# Changing a minibinder against a DUF6457 protein

The target is a DUF6457 domain-containing protein from Actinomycetota: MSDARDALAQTSGVPAERLELDDEAVRELLELARVAAHDSGERTNAPLLCYLVGRAQDGASLDELADAVRRSTS

The starting binder has 88 residues in four helices: PSEEELEKIVDLIMEEILELAEEVAKKTGKEEEVPAIAGILMLLAQYKIGQENKELGEVFLERTMEIMEKMSDEEFERIFEVGEELLQ

Co-folded model of the target and the binder:
């Protein structure tokens, strides 16, 4: 997965060290996206969740957002 | 930037995502999974772009939603299955 993270940094124009997405963060993001799509029955909620979590970064960490989503869906 | 300029930037990002998906597929021995890997990269890019640029993130979101709506249920689920395999 580190190769994919490095490749994404090049694609987005963000330096690799600024990406700050280790394998665990990627796993959490993908798990949240999968849950969002399945709970709603609407697959477009997967990219929507990814966008909204990115927008919320200043107010909460990815871990905190993941925990909040898990509480609302479980 | 205008919405038209943002759409051109999104086109470039999507082209780069596809090229990177092909490269990752070759490096990981998952050559049959390029569409799933591209989906993974789109979700990661959506997160990072939304984090950094609201307007670009909204245009990128519209494109990603269009792409994922066209997938079969099997193709969509493969994104997450391949992601789990790559992150072991």

The site is mostly helical. Target Val26, Leu30, Ala33, Pro47, Cys50 and Tyr51 form a largely nonpolar surface, with charge supplied by Arg27, Arg34, Arg43 and Arg55. The binder also meets the target's first helix around Ala7 and Thr11.

Every structure and binding verdict here comes from computation, with no experiment behind it. Each candidate alters the parent sequence, meaning the best design so far. Residues belong to the binder unless marked as the target's.

## Leu41 to Gly, Leu43 to Trp, Met68 to Gln

Leu41 grazes target Leu8, Leu43 sits against target Leu30, Ala46, Pro47 and Cys50, and Met68 covers target Pro47. Is this candidate an upgrade or a downgrade?

Result: A predicted downgrade. Trp43 adds target Ala33, but Gly41 has no steady partner and Gln68 leaves target Pro47. Lost nonpolar packing and a helix-loosening glycine may outweigh the gain.

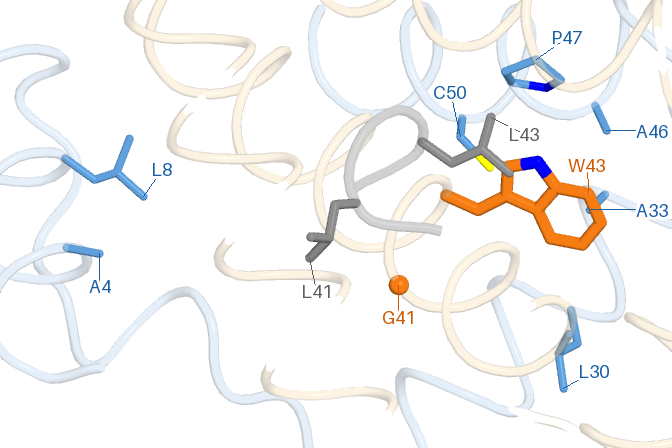
Leu43 to Trp and Leu41 to Gly (old side chains gray, new orange), with target Leu8, Leu30 and Pro47 (blue). These views use one predicted model apiece and draw its polar contacts as dashes; only those that persist from model to model count as bonds in the text.

## Leu43 to Lys, Glu84 to Arg

Leu43 occupies the nonpolar patch, and Glu84 forms a salt bridge with target Arg34. Would you call the changed binder stronger or weaker?

Result: Much weaker, as modelled. Lys43 brings charge against target Leu30, Ala33 and Cys50, while Arg84 faces the likewise positive target Arg34. Both are plausible penalties.

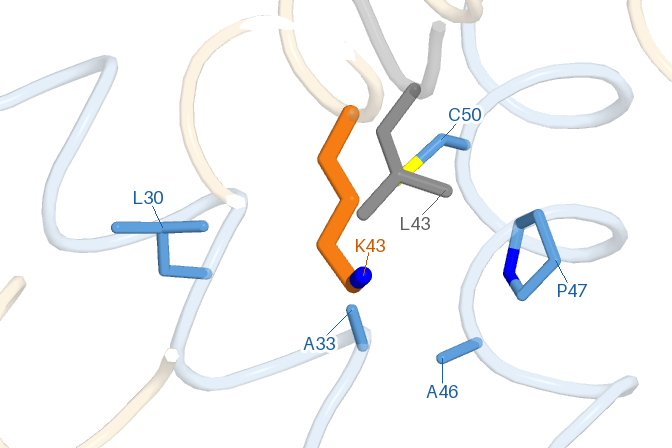
Leu43 to Lys, with target Leu30, Ala33 and Cys50.

## Gly83 to Met, Leu87 to Asp

Gly83 hardly reaches target Leu30, while Leu87 rests on target Met1, Asp23, Val26 and Arg27. Can these changes be regarded as beneficial?

Result: No, they are predicted to be detrimental. Met83 meets target Met1 and Leu30, and Asp87 forms a salt bridge with target Arg27. These gains probably cannot replace the leucine's packing.

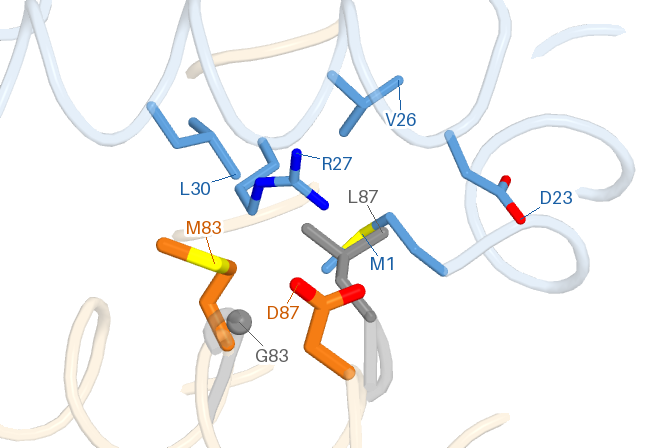
Leu87 to Asp and Gly83 to Met, with target Met1, Arg27 and Leu30.

## Leu20 to Met, Ile40 to Phe, Gly50 to Tyr

Leu20 touches target Ala7 and Thr11, Ile40 touches target Leu30, and Gly50's backbone hydrogen-bonds to target Arg55. Are the changes harmful or helpful?

Result: Very harmful, by prediction. Met20 keeps its partners and Phe40 adds target Val26. Tyr50 lies against target Tyr51 and Arg55 without the hydrogen bond. Other helix 2 contacts disappear, suggesting that the rings crowd this face.

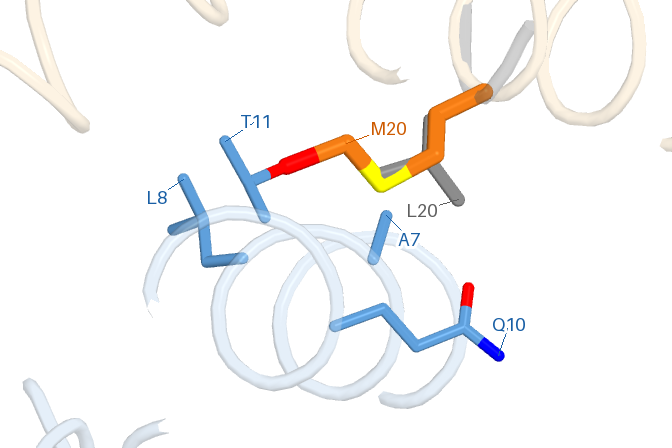
Leu20 to Met, with target Ala7 and Thr11.

## Met71 to Ile, Phe80 to Tyr, Leu87 to Glu

Met71's backbone hydrogen-bonds to target Arg43, Phe80 covers target Leu30, Ala33 and Arg34, and Leu87 lies around target Val26. Is this a better binder than the parent sequence?

Result: No, it is expected to be far poorer. Ile71 keeps the bond, but Tyr80 loses target Ala33 and Glu87 retains only target Arg27. Added polarity on helix 4 is a likely cost.

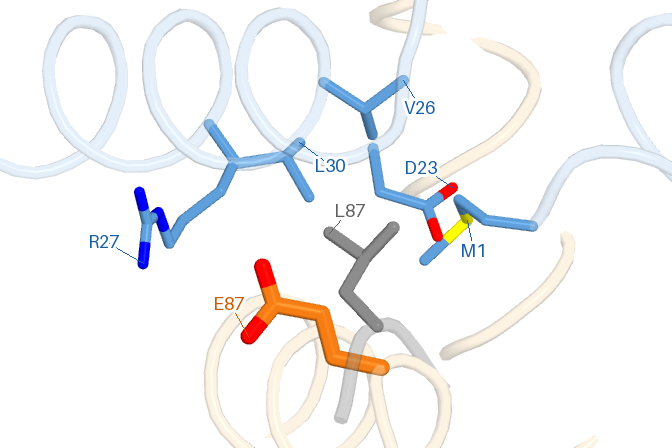
Leu87 to Glu, with target Val26 and Arg27.

## Gln46 to Tyr, Gly57 to Val, Phe80 to Tyr

Gln46 contacts target Cys50 and Tyr51, Gly57 skims that tyrosine, and Phe80 lies over target Ala33. Does binding go up, go down or stay flat?

Result: Sharply down, as computed. Tyr46 adds target Pro47, Val57 meets target Tyr51, and Tyr80 keeps its partners. However, Tyr47 stops packing against target Cys50 and Gly54, so extra bulk may displace helix 2.

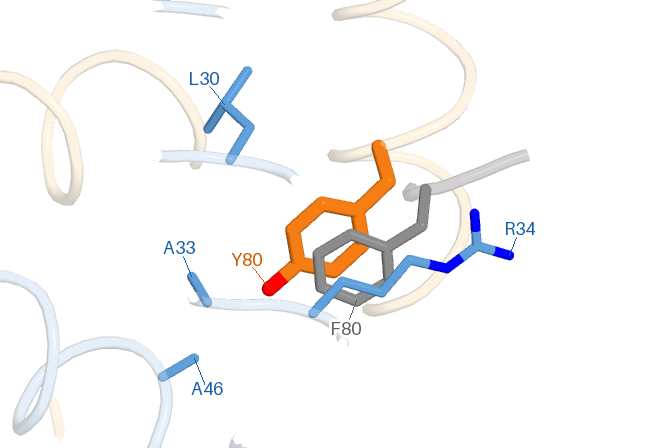
Phe80 to Tyr, with target Leu30, Ala33 and Arg34.

## Lys48 to Tyr, Gln51 to Leu, Met65 to Leu

Lys48 brushes target Arg18 and Leu19, Gln51 meets target Gly54 and Gln57, and Met65 touches target Thr44 and Leu48. Is this an upgrade or a downgrade?

Result: A downgrade in predicted binding. Tyr48 reaches target Arg5, Ala9, Val14 and Leu21, but Leu51 trades target Gln57 for Arg18, and Leu65 loses target Leu48. The lost contacts may matter more than the new ones.

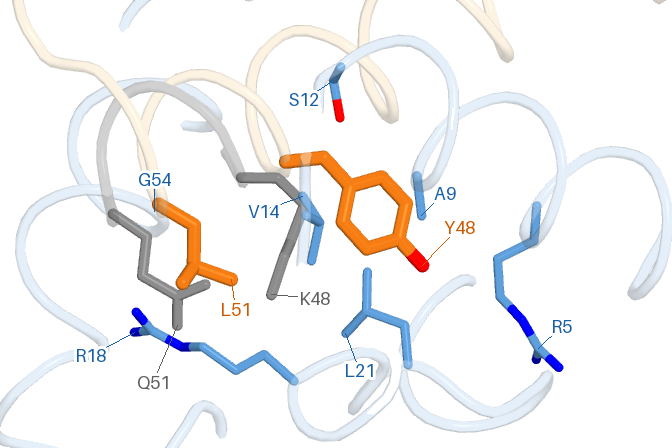
Gln51 to Leu and Lys48 to Tyr, with target Val14, Arg18 and Gly54.

## Ala45 to Met, Gly50 to Ala

Ala45 has no steady target contact, and Gly50 offers only its backbone bond to target Arg55. Would this binder be stronger or weaker?

Result: Stronger, as modelled, and it becomes the parent sequence. Met45 reaches target Leu8 and Leu19. Ala50 keeps the bond while nestling against target Tyr51, Gly54 and Arg55, and helix 1 gains contacts too. Burying more nonpolar surface probably helps, though neither change is tested alone.

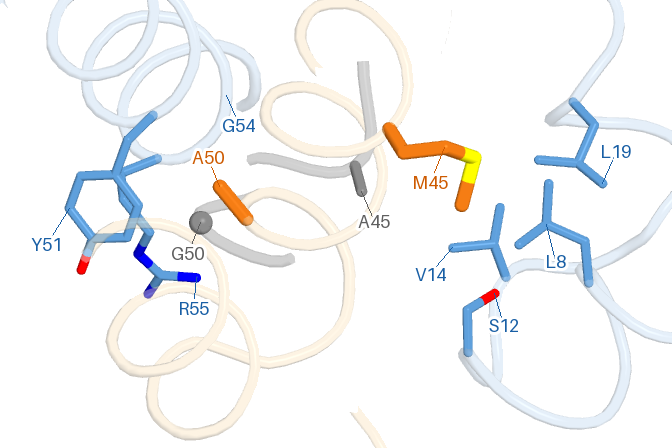
Gly50 to Ala and Ala45 to Met, with target Leu8, Leu19, Tyr51 and Arg55.

## Glu3 to Arg, Glu16 to Leu, Lys48 to Leu

Glu3 lacks a target partner. Glu16 now touches target Ala7 and Leu8 and hydrogen-bonds to target Thr11. Lys48 lies along target Val14, Arg18 and Leu21, bonding to the arginine's backbone. Are these changes beneficial?

Result: Yes, predicted binding improves, and all three enter the parent sequence. Arg3 makes no steady contact, Leu16 keeps target Ala7 and Leu8, and Leu48 adds target Leu19. Both hydrogen bonds go, suggesting that this region suits leucine better than charged side chains.

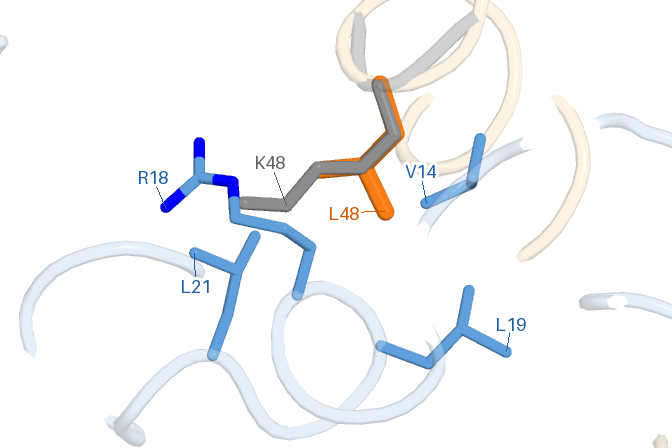
Lys48 to Leu, with target Val14, Arg18, Leu19 and Leu21.

## Ala50 to Gly, Glu77 to Asp

Ala50 fits against target Tyr51, Gly54 and Arg55. Glu77 pairs with target Arg34 and hydrogen-bonds to target His38. Is shortening both harmful or helpful?

Result: Neither, apparently; the prediction is about level, and the parent sequence stays. Gly50 keeps only the backbone bond, and Asp77 loses both partners. Neither original side chain seems essential.

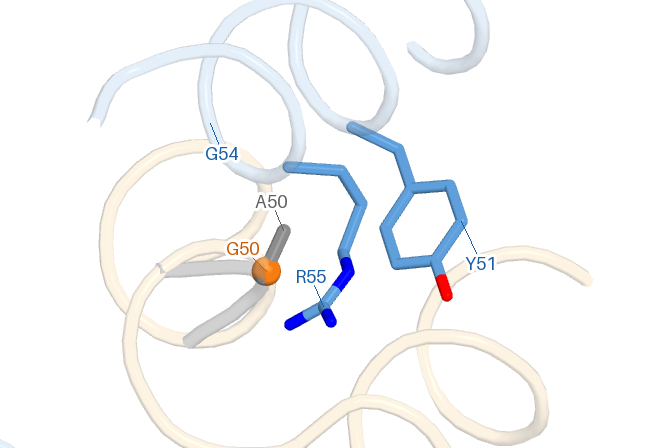
Ala50 to Gly, with target Tyr51, Gly54 and Arg55.

## Leu16 to Met, Glu19 to Arg, Ala50 to Phe

Leu16 rests on target Ala7 and Leu8, Glu19 grazes target Ala4, and Ala50 sits by target Gly54. Does this candidate bind better than the parent sequence?

Result: No, it is predicted to be poorer. Met16 and Arg19 keep similar contacts, but Phe50 loses target Gly54 and the bond to target Arg55. As with tyrosine, a ring here seems too large.

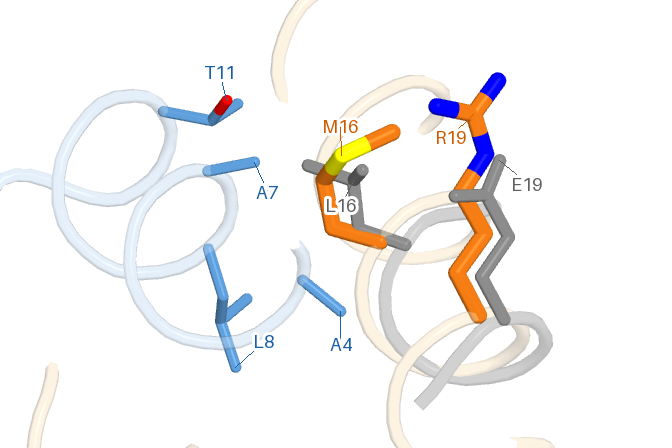
Leu16 to Met and Glu19 to Arg, with target Ala4, Ala7 and Leu8.

## Glu19 to Tyr, Lys54 to Trp, Leu87 to Lys

Glu19 skims target Ala4, Lys54 leans on target Arg55, and Leu87 covers target Asp23, Val26 and Arg27. Is binding up, down or flat?

Result: Down, by prediction. Tyr19 has no steady partner, and Trp54 adds a backbone bond to target Tyr51, while Ala50 loses its own to target Arg55. Lys87 retains only target Arg27, so repulsion and lost packing probably contribute.

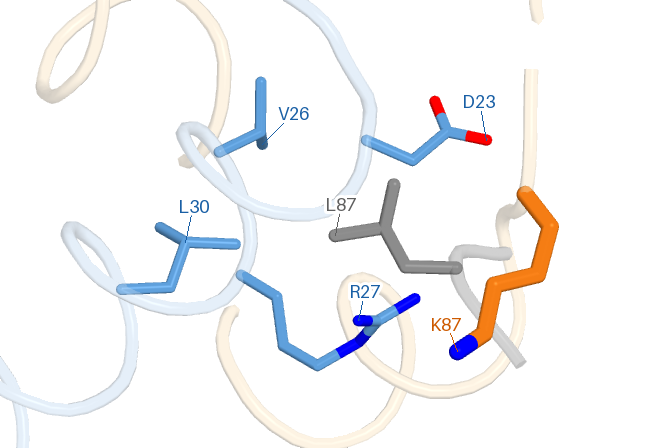
Leu87 to Lys, with target Asp23, Val26 and Arg27.

## Glu23 to Ala, Ser72 to Thr, Glu77 to Arg

Glu23 brushes target Ser2 and Ala4, Ser72's backbone bonds to target Arg43, and Glu77 engages target Arg34 and His38. Is this an upgrade or a downgrade?

Result: Neither; it is a predicted sideways move and is not kept. Thr72 preserves the bond, while Ala23 and Arg77 make no steady contact. Glu84 also loses its salt bridge, suggesting that pairing with target Arg34 adds little.

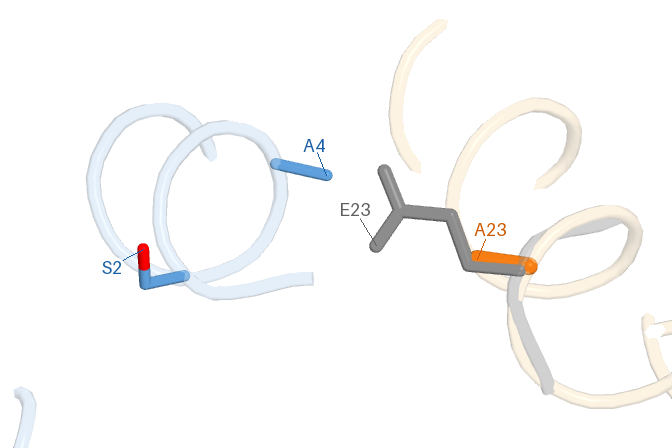
Glu23 to Ala, with target Ser2 and Ala4.

## Gln46 to Tyr, Phe80 to Tyr

Gln46 touches target Cys50 and Tyr51, and Phe80 covers target Leu30, Ala33 and Arg34. Would two tyrosines make a stronger or weaker binder?

Result: Weaker, as computed. Tyr46 exchanges target Tyr51 for Pro47, and Tyr80 keeps its partners. Bulk at 46 or a poorly accommodated hydroxyl at 80 could be responsible; the contacts do not settle which.

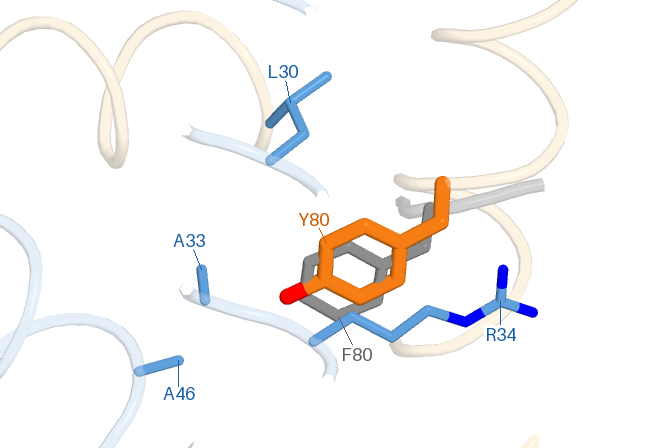
Phe80 to Tyr, with target Leu30, Ala33, Arg34 and Ala46.

## Gln51 to Phe, Glu77 to Arg, Phe80 to Val

Gln51 hydrogen-bonds to target Arg18 and Gln57, Glu77 pairs with target Arg34, and Phe80 spans target Leu30, Ala33 and Arg34. Can this combination be called beneficial?

Result: No, it is predicted to be highly detrimental. Phe51 touches target Gln57 without either bond, Arg77 disengages, and Val80 scarcely reaches its patch. Since Arg77 is tolerated in another candidate, positions 51 and 80 are the likelier causes.

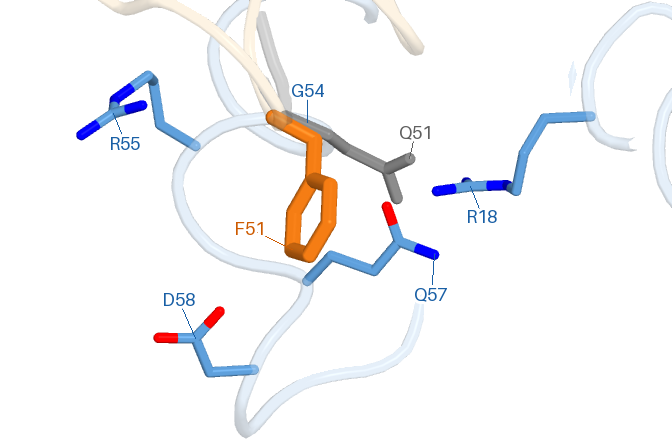
Gln51 to Phe, with target Arg18, Gly54 and Gln57.

## Ile13 to Leu, Leu56 to Tyr

Ile13 contacts target Leu8, Thr11 and Ser12, and Leu56 meets the same serine. Are these changes harmful or helpful?

Result: Neither, apparently; modelled binding is comparable, and the parent sequence stays. Both new residues keep the same partners, which may explain the tolerance.

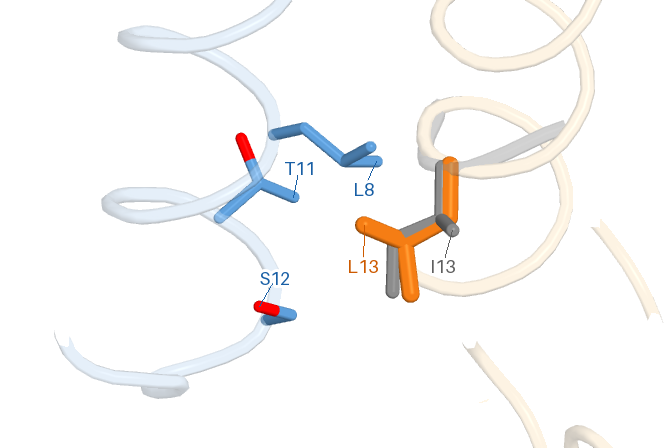
Ile13 to Leu, with target Leu8, Thr11 and Ser12.

## What this target wants from a binder

The best design carries Glu3 to Arg, Glu16 to Leu, Ala45 to Met, Lys48 to Leu and Gly50 to Ala. Its interface is confidently modelled, and it is predicted to bind far better than the starting binder.

Its sequence is: PSREELEKIVDLIMELILELAEEVAKKTGKEEEVPAIAGILMLLMQYLIAQENKELGEVFLERTMEIMEKMSDEEFERIFEVGEELLQ

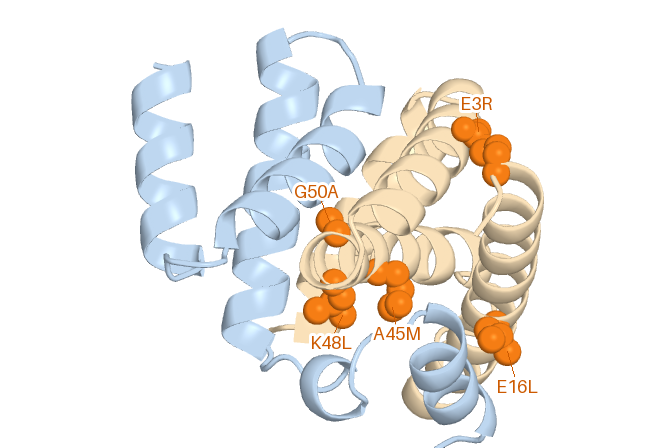
The final complex, with the target pale blue, the binder pale orange and the changed side chains as orange spheres.

The predictions favor a nonpolar core: Leu43 and Tyr47 around target Cys50, Phe80 over target Leu30 and Ala33, and Leu87 beside target Val26. They also favor extending it toward target Leu8 and Leu19 with Leu16, Met45 and Leu48. Position 50 appears to need a small residue, and glutamine suits 46 and 51. The backbone around Met68 and Met71 holds target Arg43, whereas the salt bridges to target Arg34 seem dispensable.

Because every candidate combines changes, these preferences remain inferences. On that basis, the predictions favor avoiding charge at 43 or 87, arginine at 84, aromatic rings at 46 or 50, and a smaller or more polar replacement for Phe80.